The starting design is a 125-residue nanobody modelled against a bacterial protein containing a 2-oxoacid dehydrogenase acyltransferase catalytic domain. All structures and binding outcomes here are predicted, not measured.

Target sequence: MAESMQQAPHFYVTHEYAVGALVDRRKEINTLLAEEDKLSVNDFVVRAVALSLLEFPNLNASLDLKNSTIIYHGEINVGIAVAVENGLLTVVTRNTDQKSIHQISAELKSMVKRAREGKVRPEDIEGSTFTISNLGMYDVDQFTAIINPPEAAILAVGSAVQVPVVINGEIRIGTQMKATISVDHRISDGAEGARYLQALAKYIEEPLRLLF

Starting nanobody: QVQLQESGGGLVQAGGSLRLSCAASGRTDGIYFMGWYRQAPGKEREFVATIFSSGRTNYADSVKGRFTISRDNAKNTVYLQMNSLKPEDTAVYYCAALKPPPGGGGPPGQGKMYWGQGTQVTVSS

The predicted pose of the binder on its target:
Amino acid sequence: MAESMQQAPHFYVTHEYAVGALVDRRKEINTLLAEEDKLSVNDFVVRAVALSLLEFPNLNASLDLKNSTIIYHGEINVGIAVAVENGLLTVVTRNTDQKSIHQISAELKSMVKRAREGKVRPEDIEGSTFTISNLGMYDVDQFTAIINPPEAAILAVGSAVQVPVVINGEIRIGTQMKATISVDHRISDGAEGARYLQALAKYIEEPLRLLF
Amino acid sequence: QVQLQESGGGLVQAGGSLRLSCAASGRTDGIYFMGWYRQAPGKEREFVATIFSSGRTNYADSVKGRFTISRDNAKNTVYLQMNSLKPEDTAVYYCAALKPPPGGGGPPGQGKMYWGQGTQVTVSS
């Protein structure tokens, strides 16, 4: 944590997402599933993040300070922060862009269970190329996350909440969720971070795109 | 950084016992758990036993009832008492410690898994 803040100049950008459709799709799918198989909002976000990263290699990169080089990964391995007894632990889904929401959900459940039971496999916690920290279960509106070195970026996801929004000049009730990307300015910049958040909106706001 | 040093490995007859020790030094505050993993030739490293900072323990099914993990907090040392050893227990045993990043408003970051050098345990028929 402190090393990241001392050595990497972070740049932060926040985007607000309309997640009503995502929440509705999650509810519908979950009526068809056993309790232990139910999907979370985070499962959808993880897949959306992975698909969006396909066009943003700088945000999926790592910085090798010893050799003054940038490592561009051939895989998209999304790390997901989970609460454990003494802090947060990142569990890693691999080739996340190639997995269905169901596969992602099942893998996350297994890795979280292993983490809480102290039966962690090294591959459960190593090798992430991009990290998501989701604090939505704590009613957090938004927050900024510190990049986990040597990764180039991290996404901080807040709660999905009902708020007044303006649509076609009229006030309506929307279900909104904020996400803030932190970007290592030595690898990328705020404009690229902003463009990534725009690309992510296509998946988050139109969740049927996640089925393909 | 956390540094881990294992000791206590060796050769033992089936049915025998060994006690492994793992001394932790360096920045040992905030360790979530310490434990033992093992790796037999040609196989992947596998979980054996864990002890959490709280004192809670868990074991692999294959060793439950035969192995006991314990901790001496004053010495930052974890022990694995291995009883009723079988030839299938033959492996290099690695001490491990998992230290999550400090909690707070920043990113969770990747947890850090620290490993010892390993100590050979050989159980002869």

Numbering runs sequentially along each chain, without an antibody scheme. The binder's Phe33 (CDR1), Tyr37 and Phe47 (framework), and Thr50, Phe52, Arg56 and Asn58 (CDR2) gather around target residues Arg116 to Val120. In CDR3, Leu98 and Met113 rest against the target's hydrophobic Leu89 and Ile125. Each candidate mutates the binder and is compared with the parent sequence, meaning the best design so far.

Leu98→Met with Met113→Phe versus the parent sequence: a large predicted advantage to the parent. The candidate has no reliable pose, so its contacts cannot be read. A longer chain and a bulky ring may fit poorly against the target's Leu89 and Ile125, even though both remain hydrophobic.

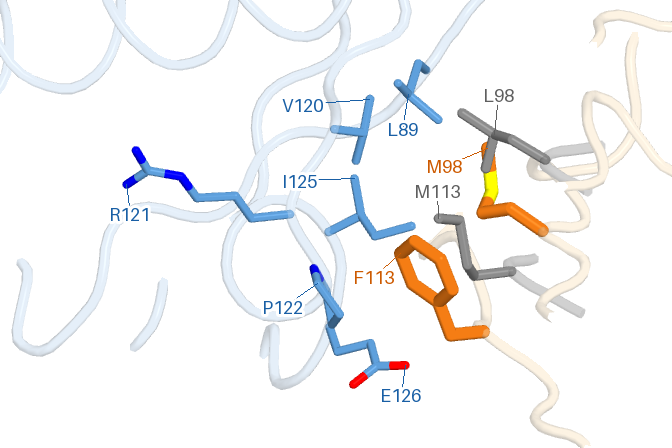
Leu98→Met and Met113→Phe, with old side chains in gray and new ones in orange, near target Leu89, Val120 and Ile125 in blue. Here and below, any dashes link polar atoms that lie close in one sampled model; a bond that most other predictions lack is treated as absent in the text.

Bearing Phe52→Ala and Gly106→Gln, the binder is predicted to bind less strongly. Phe52 covers target Glu117 and Gly118, whereas alanine only grazes Glu85, and binder Arg56 loses its hydrogen bond to the target's Arg116 backbone. In CDR3, Gln106 finds new contact with target Ala145 and Ile146, apparently too little to compensate.

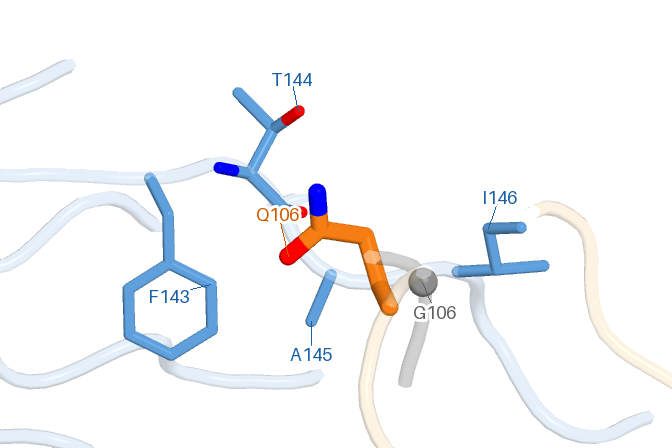
Gly106→Gln beside target Thr144, Ala145 and Ile146.

Carrying Leu98→Ser and Gly106→Leu, the binder is expected to be far weaker than the parent sequence. It cannot be placed with confidence. Small, polar serine would plausibly leave target Leu89 uncovered, although leucine at the previously unengaged position 106 may also disturb CDR3.

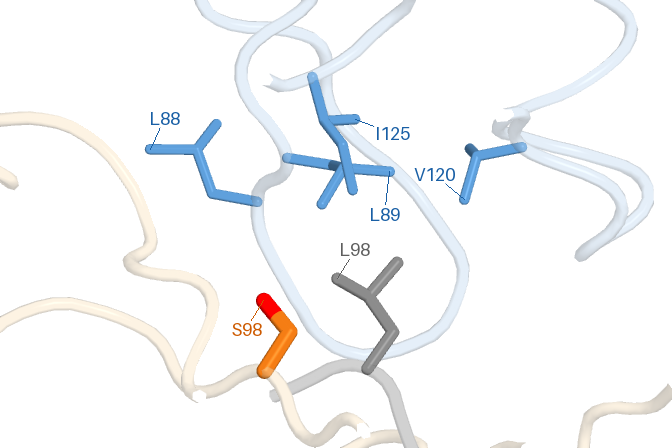
Leu98→Ser near target Leu88, Leu89, Val120 and Ile125.

In our computational screen, Phe52→Tyr, Asn58→Asp and Met113→Gly are predicted to weaken binding greatly. No dependable pose emerges. By inference, aspartate brings a negative charge toward target Glu117, whose backbone Asn58 hydrogen-bonds, while glycine removes the side chain that meets target Ile125. Tyrosine also adds a hydroxyl that needs room.

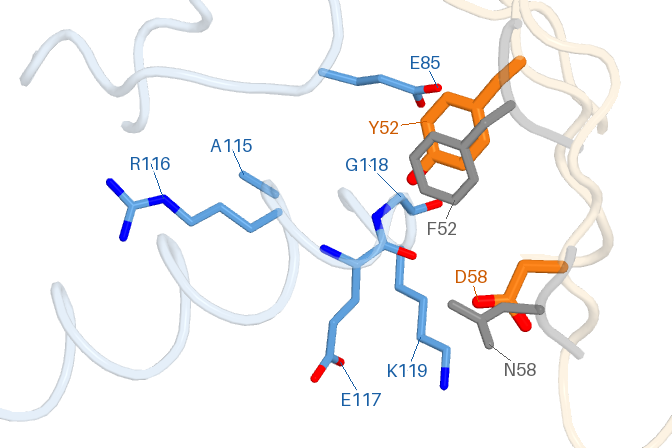
Phe52→Tyr and Asn58→Asp near target Glu117, Gly118 and Lys119.

Pro101→Gly with Pro108→Gly versus the parent sequence: the predicted advantage goes to the candidate. Position 101 trades contact with target Met1 for a backbone-to-backbone hydrogen bond with Leu88. Proline lacks an amide hydrogen and restricts the chain, so glycine may let CDR3 pair with this target strand. Position 108 gives up target Leu88 and Ser133, and binder Ser53 loses its bond to target Asn86, while binder Met113 gains contact with Val120 of the target. This candidate becomes the parent sequence.

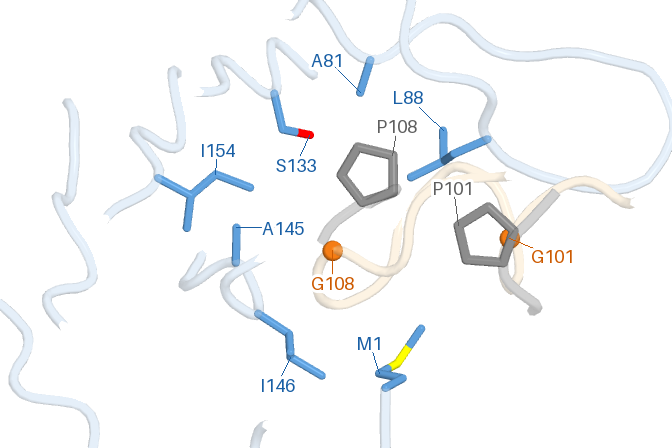
Pro101→Gly and Pro108→Gly near target Met1, Leu88 and Ser133.

Bearing Phe33→Arg and Phe52→Tyr, the binder is predicted to bind far less strongly. The parent's phenylalanines lie against the target's Arg116 to Val120 stretch, and the candidate has no trustworthy pose. Arginine may be ill suited to covering target Gly118 and Val120, but the tyrosine could share the blame.

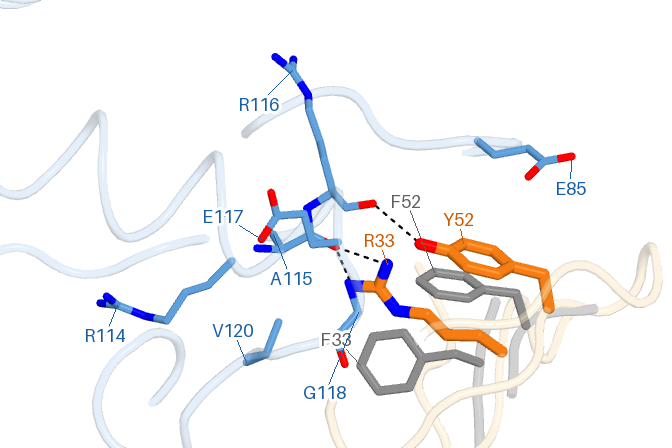
Phe33→Arg and Phe52→Tyr near target Arg116, Glu117, Gly118 and Val120.

Carrying Thr50→Gly and Leu98→Val, the binder is expected to be much weaker than the parent sequence. Its placement is uncertain. Glycine removes the hydroxyl that bonds to the target's Gly118 backbone, and valine may be too short to reach target Leu89.

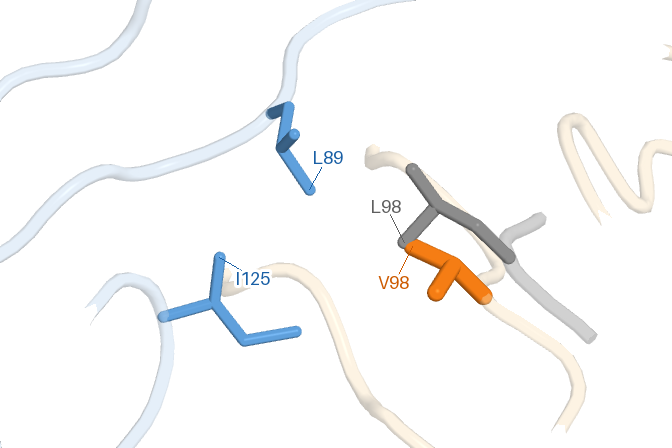
Leu98→Val beside target Leu89 and Ile125.

In our screen, Gln110→Lys and Lys112→Glu are predicted to strengthen binding. In CDR3, Gln110 leans on target Thr90 and Asn148, whereas Lys110 hydrogen-bonds to Thr90 through its backbone. Position 112 makes no steady contact in either form. Elsewhere, binder Ile31 bonds to target Asn86, binder Tyr32 bonds to the target's Ala115 backbone, and binder Arg56 forms a salt bridge with target Glu85. Neither new charge pairs with the target, so the benefit may come from the loops settling differently. Both mutations are carried forward.

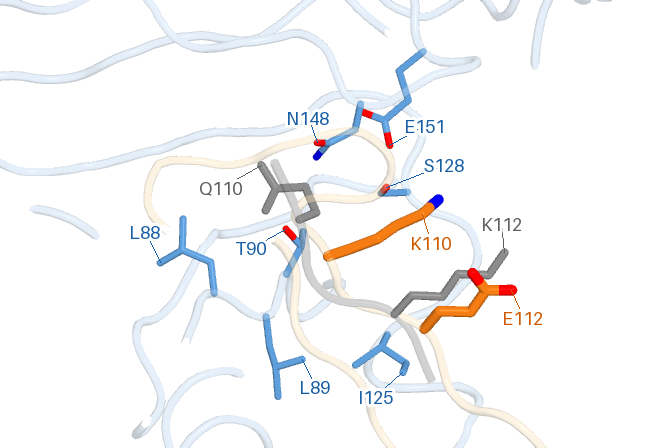
Gln110→Lys and Lys112→Glu with target Thr90, Ser128 and Asn148.

Gly105→Trp, Pro107→Asn and Met113→Tyr versus the parent sequence: the prediction favors the parent. Tryptophan replaces glancing contacts with packing against target Leu135, Tyr138 and Val140, and position 107 stays on target Met1. Tyrosine engages target Val120 and Ile125 more fully than methionine and bonds to the Val120 backbone. These richer contacts do not explain the decline.

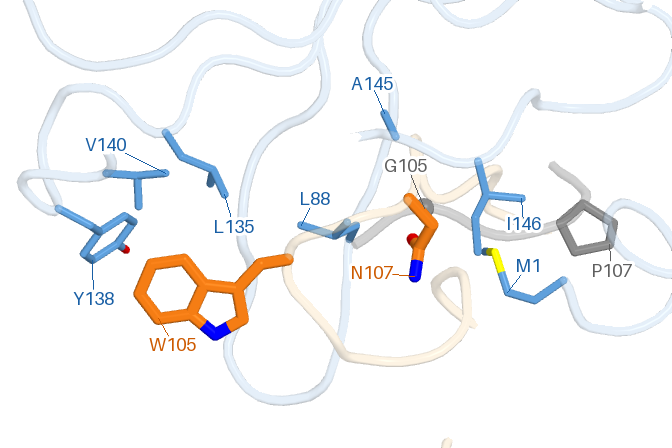
Gly105→Trp and Pro107→Asn near target Met1, Leu135, Tyr138 and Val140, with the old binder laid onto the new pose.

Bearing Phe52→His and Lys110→Arg, the binder is predicted to bind much less strongly. Arg110 keeps the backbone bonds to target Thr90, but His52 leaves target Glu117 and Gly118 to bond with Glu85. Although binder Phe33 gains contacts, its CDR1 neighbors lose hydrogen bonds to target Asn86 and Ala115, which may account for the drop.

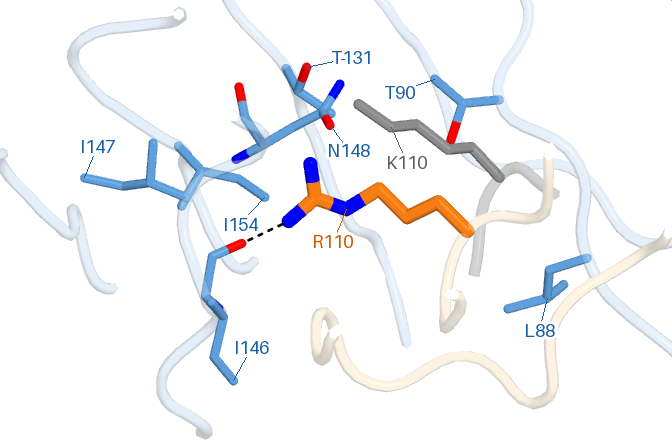
Lys110→Arg near target Thr90 and Asn148, with the old binder laid onto the new pose.

Carrying Asn58→Arg and Gly106→Asn, the binder is expected to be weaker than the parent sequence. Arg58 loses asparagine's bond to the target's Glu117 backbone, and binder Arg56 loses its bond to the neighboring Arg116 backbone. Asn106, like the glycine, only brushes the target. A short polar side chain seems better matched to position 58.

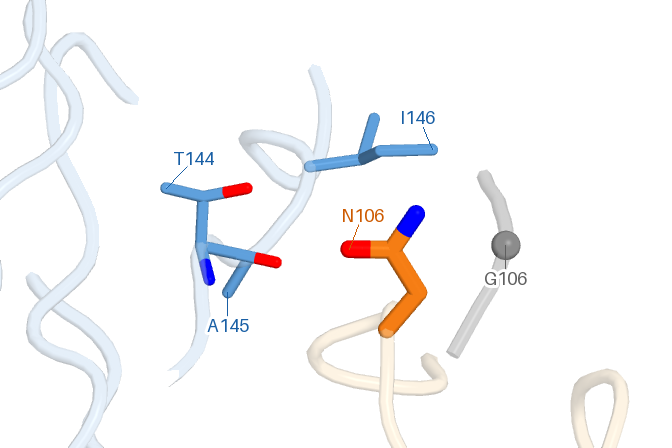
Gly106→Asn near target Thr144, Ala145 and Ile146, with the old binder laid onto the new pose.

In our screen, Phe33→Asn, Gly108→Phe and Gly109→Tyr are predicted to weaken binding. Asn33 bonds to the target's Gly118 backbone but gives up the ring's cover of Gly118 and Val120. Position 108 moves from grazing target Asn148 to resting on Met5, and Tyr109 loses glycine's backbone bond to target Thr90. Bulky rings may keep this part of CDR3 from lying close.

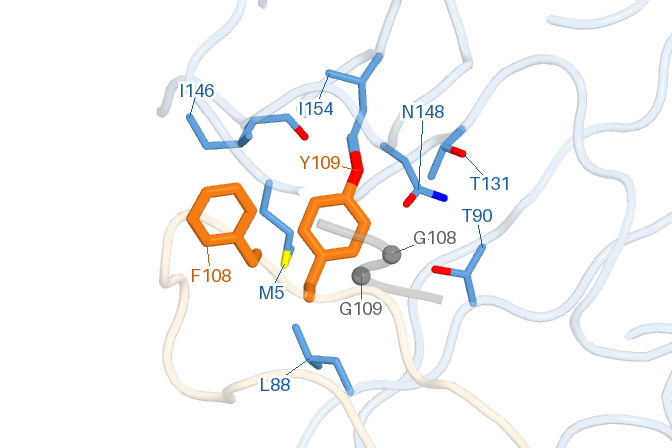
Gly108→Phe and Gly109→Tyr near target Met5, Leu88, Thr90 and Asn148.

Asn58→Thr, Gly101→Pro and Lys110→Gln versus the parent sequence: predicted advantage to the parent. Threonine preserves the bond to the target's Glu117 backbone. The other mutations restore starting residues, and their backbone bonds to target Leu88 and Thr90 disappear, as do CDR1's bonds to target Asn86. This suggests that backbone pairing matters here.

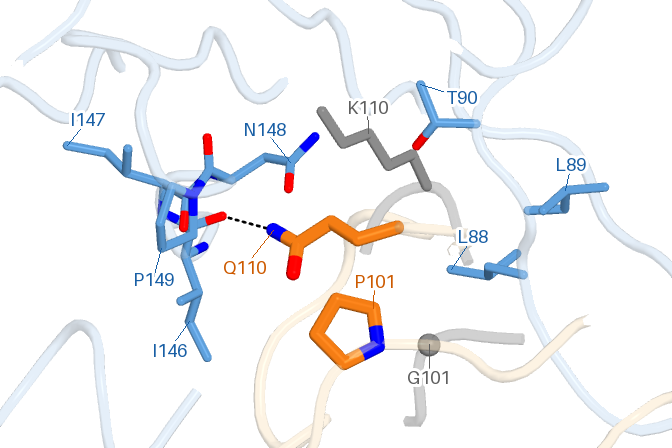
Gly101→Pro and Lys110→Gln near target Leu88, Thr90 and Asn148.

Bearing Gly106→Tyr and Lys110→Leu, the binder is predicted to bind less strongly. Tyr106 makes firmer contact with target Met1, and Leu110 retains part of the bonding to target Thr90. Binder Gly111 gains a backbone bond to target Leu88, but binder Ile31, Tyr32 and Arg56 lose the links that arrived with Lys110 and Glu112. The cost may therefore lie in other loops.

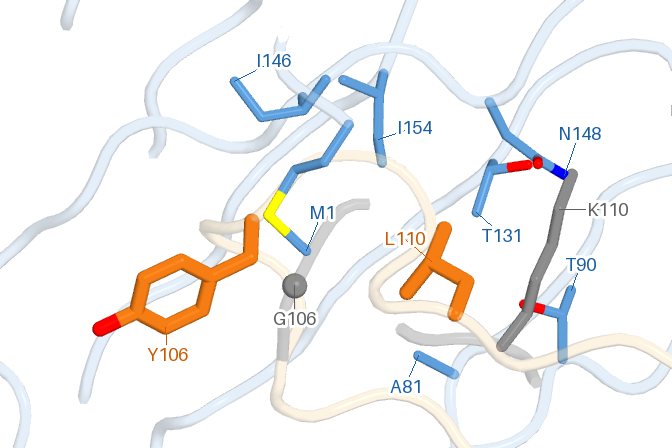
Gly106→Tyr and Lys110→Leu near target Met1, Thr90 and Asn148, with the old binder laid onto the new pose.

Carrying Pro100→Val, Gly103→Arg and Pro107→Gly, the binder is expected to be stronger than the parent sequence. Valine keeps proline's contacts with target Val84, Asn86, Gly87 and Leu89. Position 103, previously only skimming the target, now bonds to its Glu85 backbone and rests on its Asn86. Gly107 loosens contact with target Met1. Binder Ser54 and Gly108 gain bonds to target Glu85 and Asn148 respectively, while binder Gly30 loses its bond to target Asn86. Removing prolines may again help CDR3 fit, and all three mutations are kept.

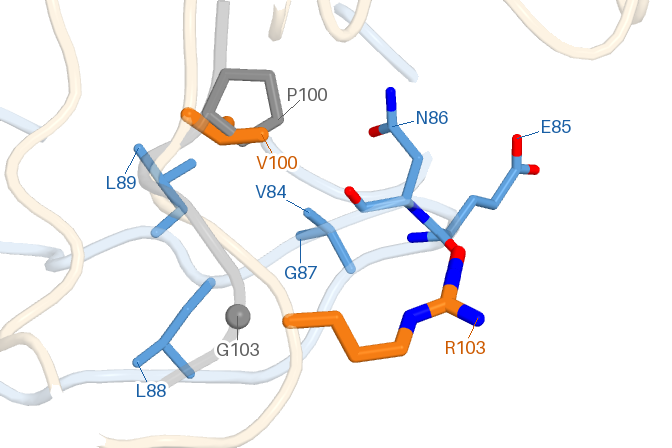
Pro100→Val and Gly103→Arg near target Val84, Glu85, Asn86 and Leu89.

This candidate is the best overall, with a confidently modelled interface and far better predicted binding than the start. It carries Pro100→Val, Pro101→Gly, Gly103→Arg, Pro107→Gly, Pro108→Gly, Gln110→Lys and Lys112→Glu, all in CDR3.

Final sequence: QVQLQESGGGLVQAGGSLRLSCAASGRTDGIYFMGWYRQAPGKEREFVATIFSSGRTNYADSVKGRFTISRDNAKNTVYLQMNSLKPEDTAVYYCAALKVGPRGGGGGGKGEMYWGQGTQVTVSS

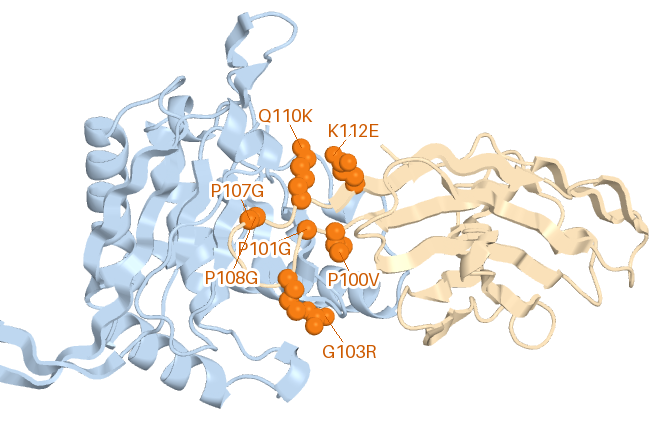
The whole final complex, with the target in pale blue, the binder in pale orange and side chains that differ from the start as orange spheres.

Because mutations always come in groups here, preferences at single positions remain inferences. Around the target's Arg116 to Val120 stretch, the predictions favor a binder with phenylalanines at 33 and 52 for packing, and Tyr37, Thr50, Arg56 and Asn58 for hydrogen bonds to the target backbone. They favor binder Leu98 and Val100 against target Leu89, methionine retained at 113, and polar donors (Ser53, Ser54, Arg56 and Arg103) facing target Glu85 and Asn86.

In CDR3, they favor a pliable backbone, with glycines at 101, 106, 108 and 109 bonding along target Leu88, Thr90, Ile146 and Asn148. Binder Lys110, favored together with Glu112, ends up against target Asn148 and bonded to the Pro149 backbone. The predictions argue against replacing the binder's Phe33, Phe52 or Leu98, restoring proline at 101, or loading the glycines from 105 to 109 with larger side chains, even when these add contacts.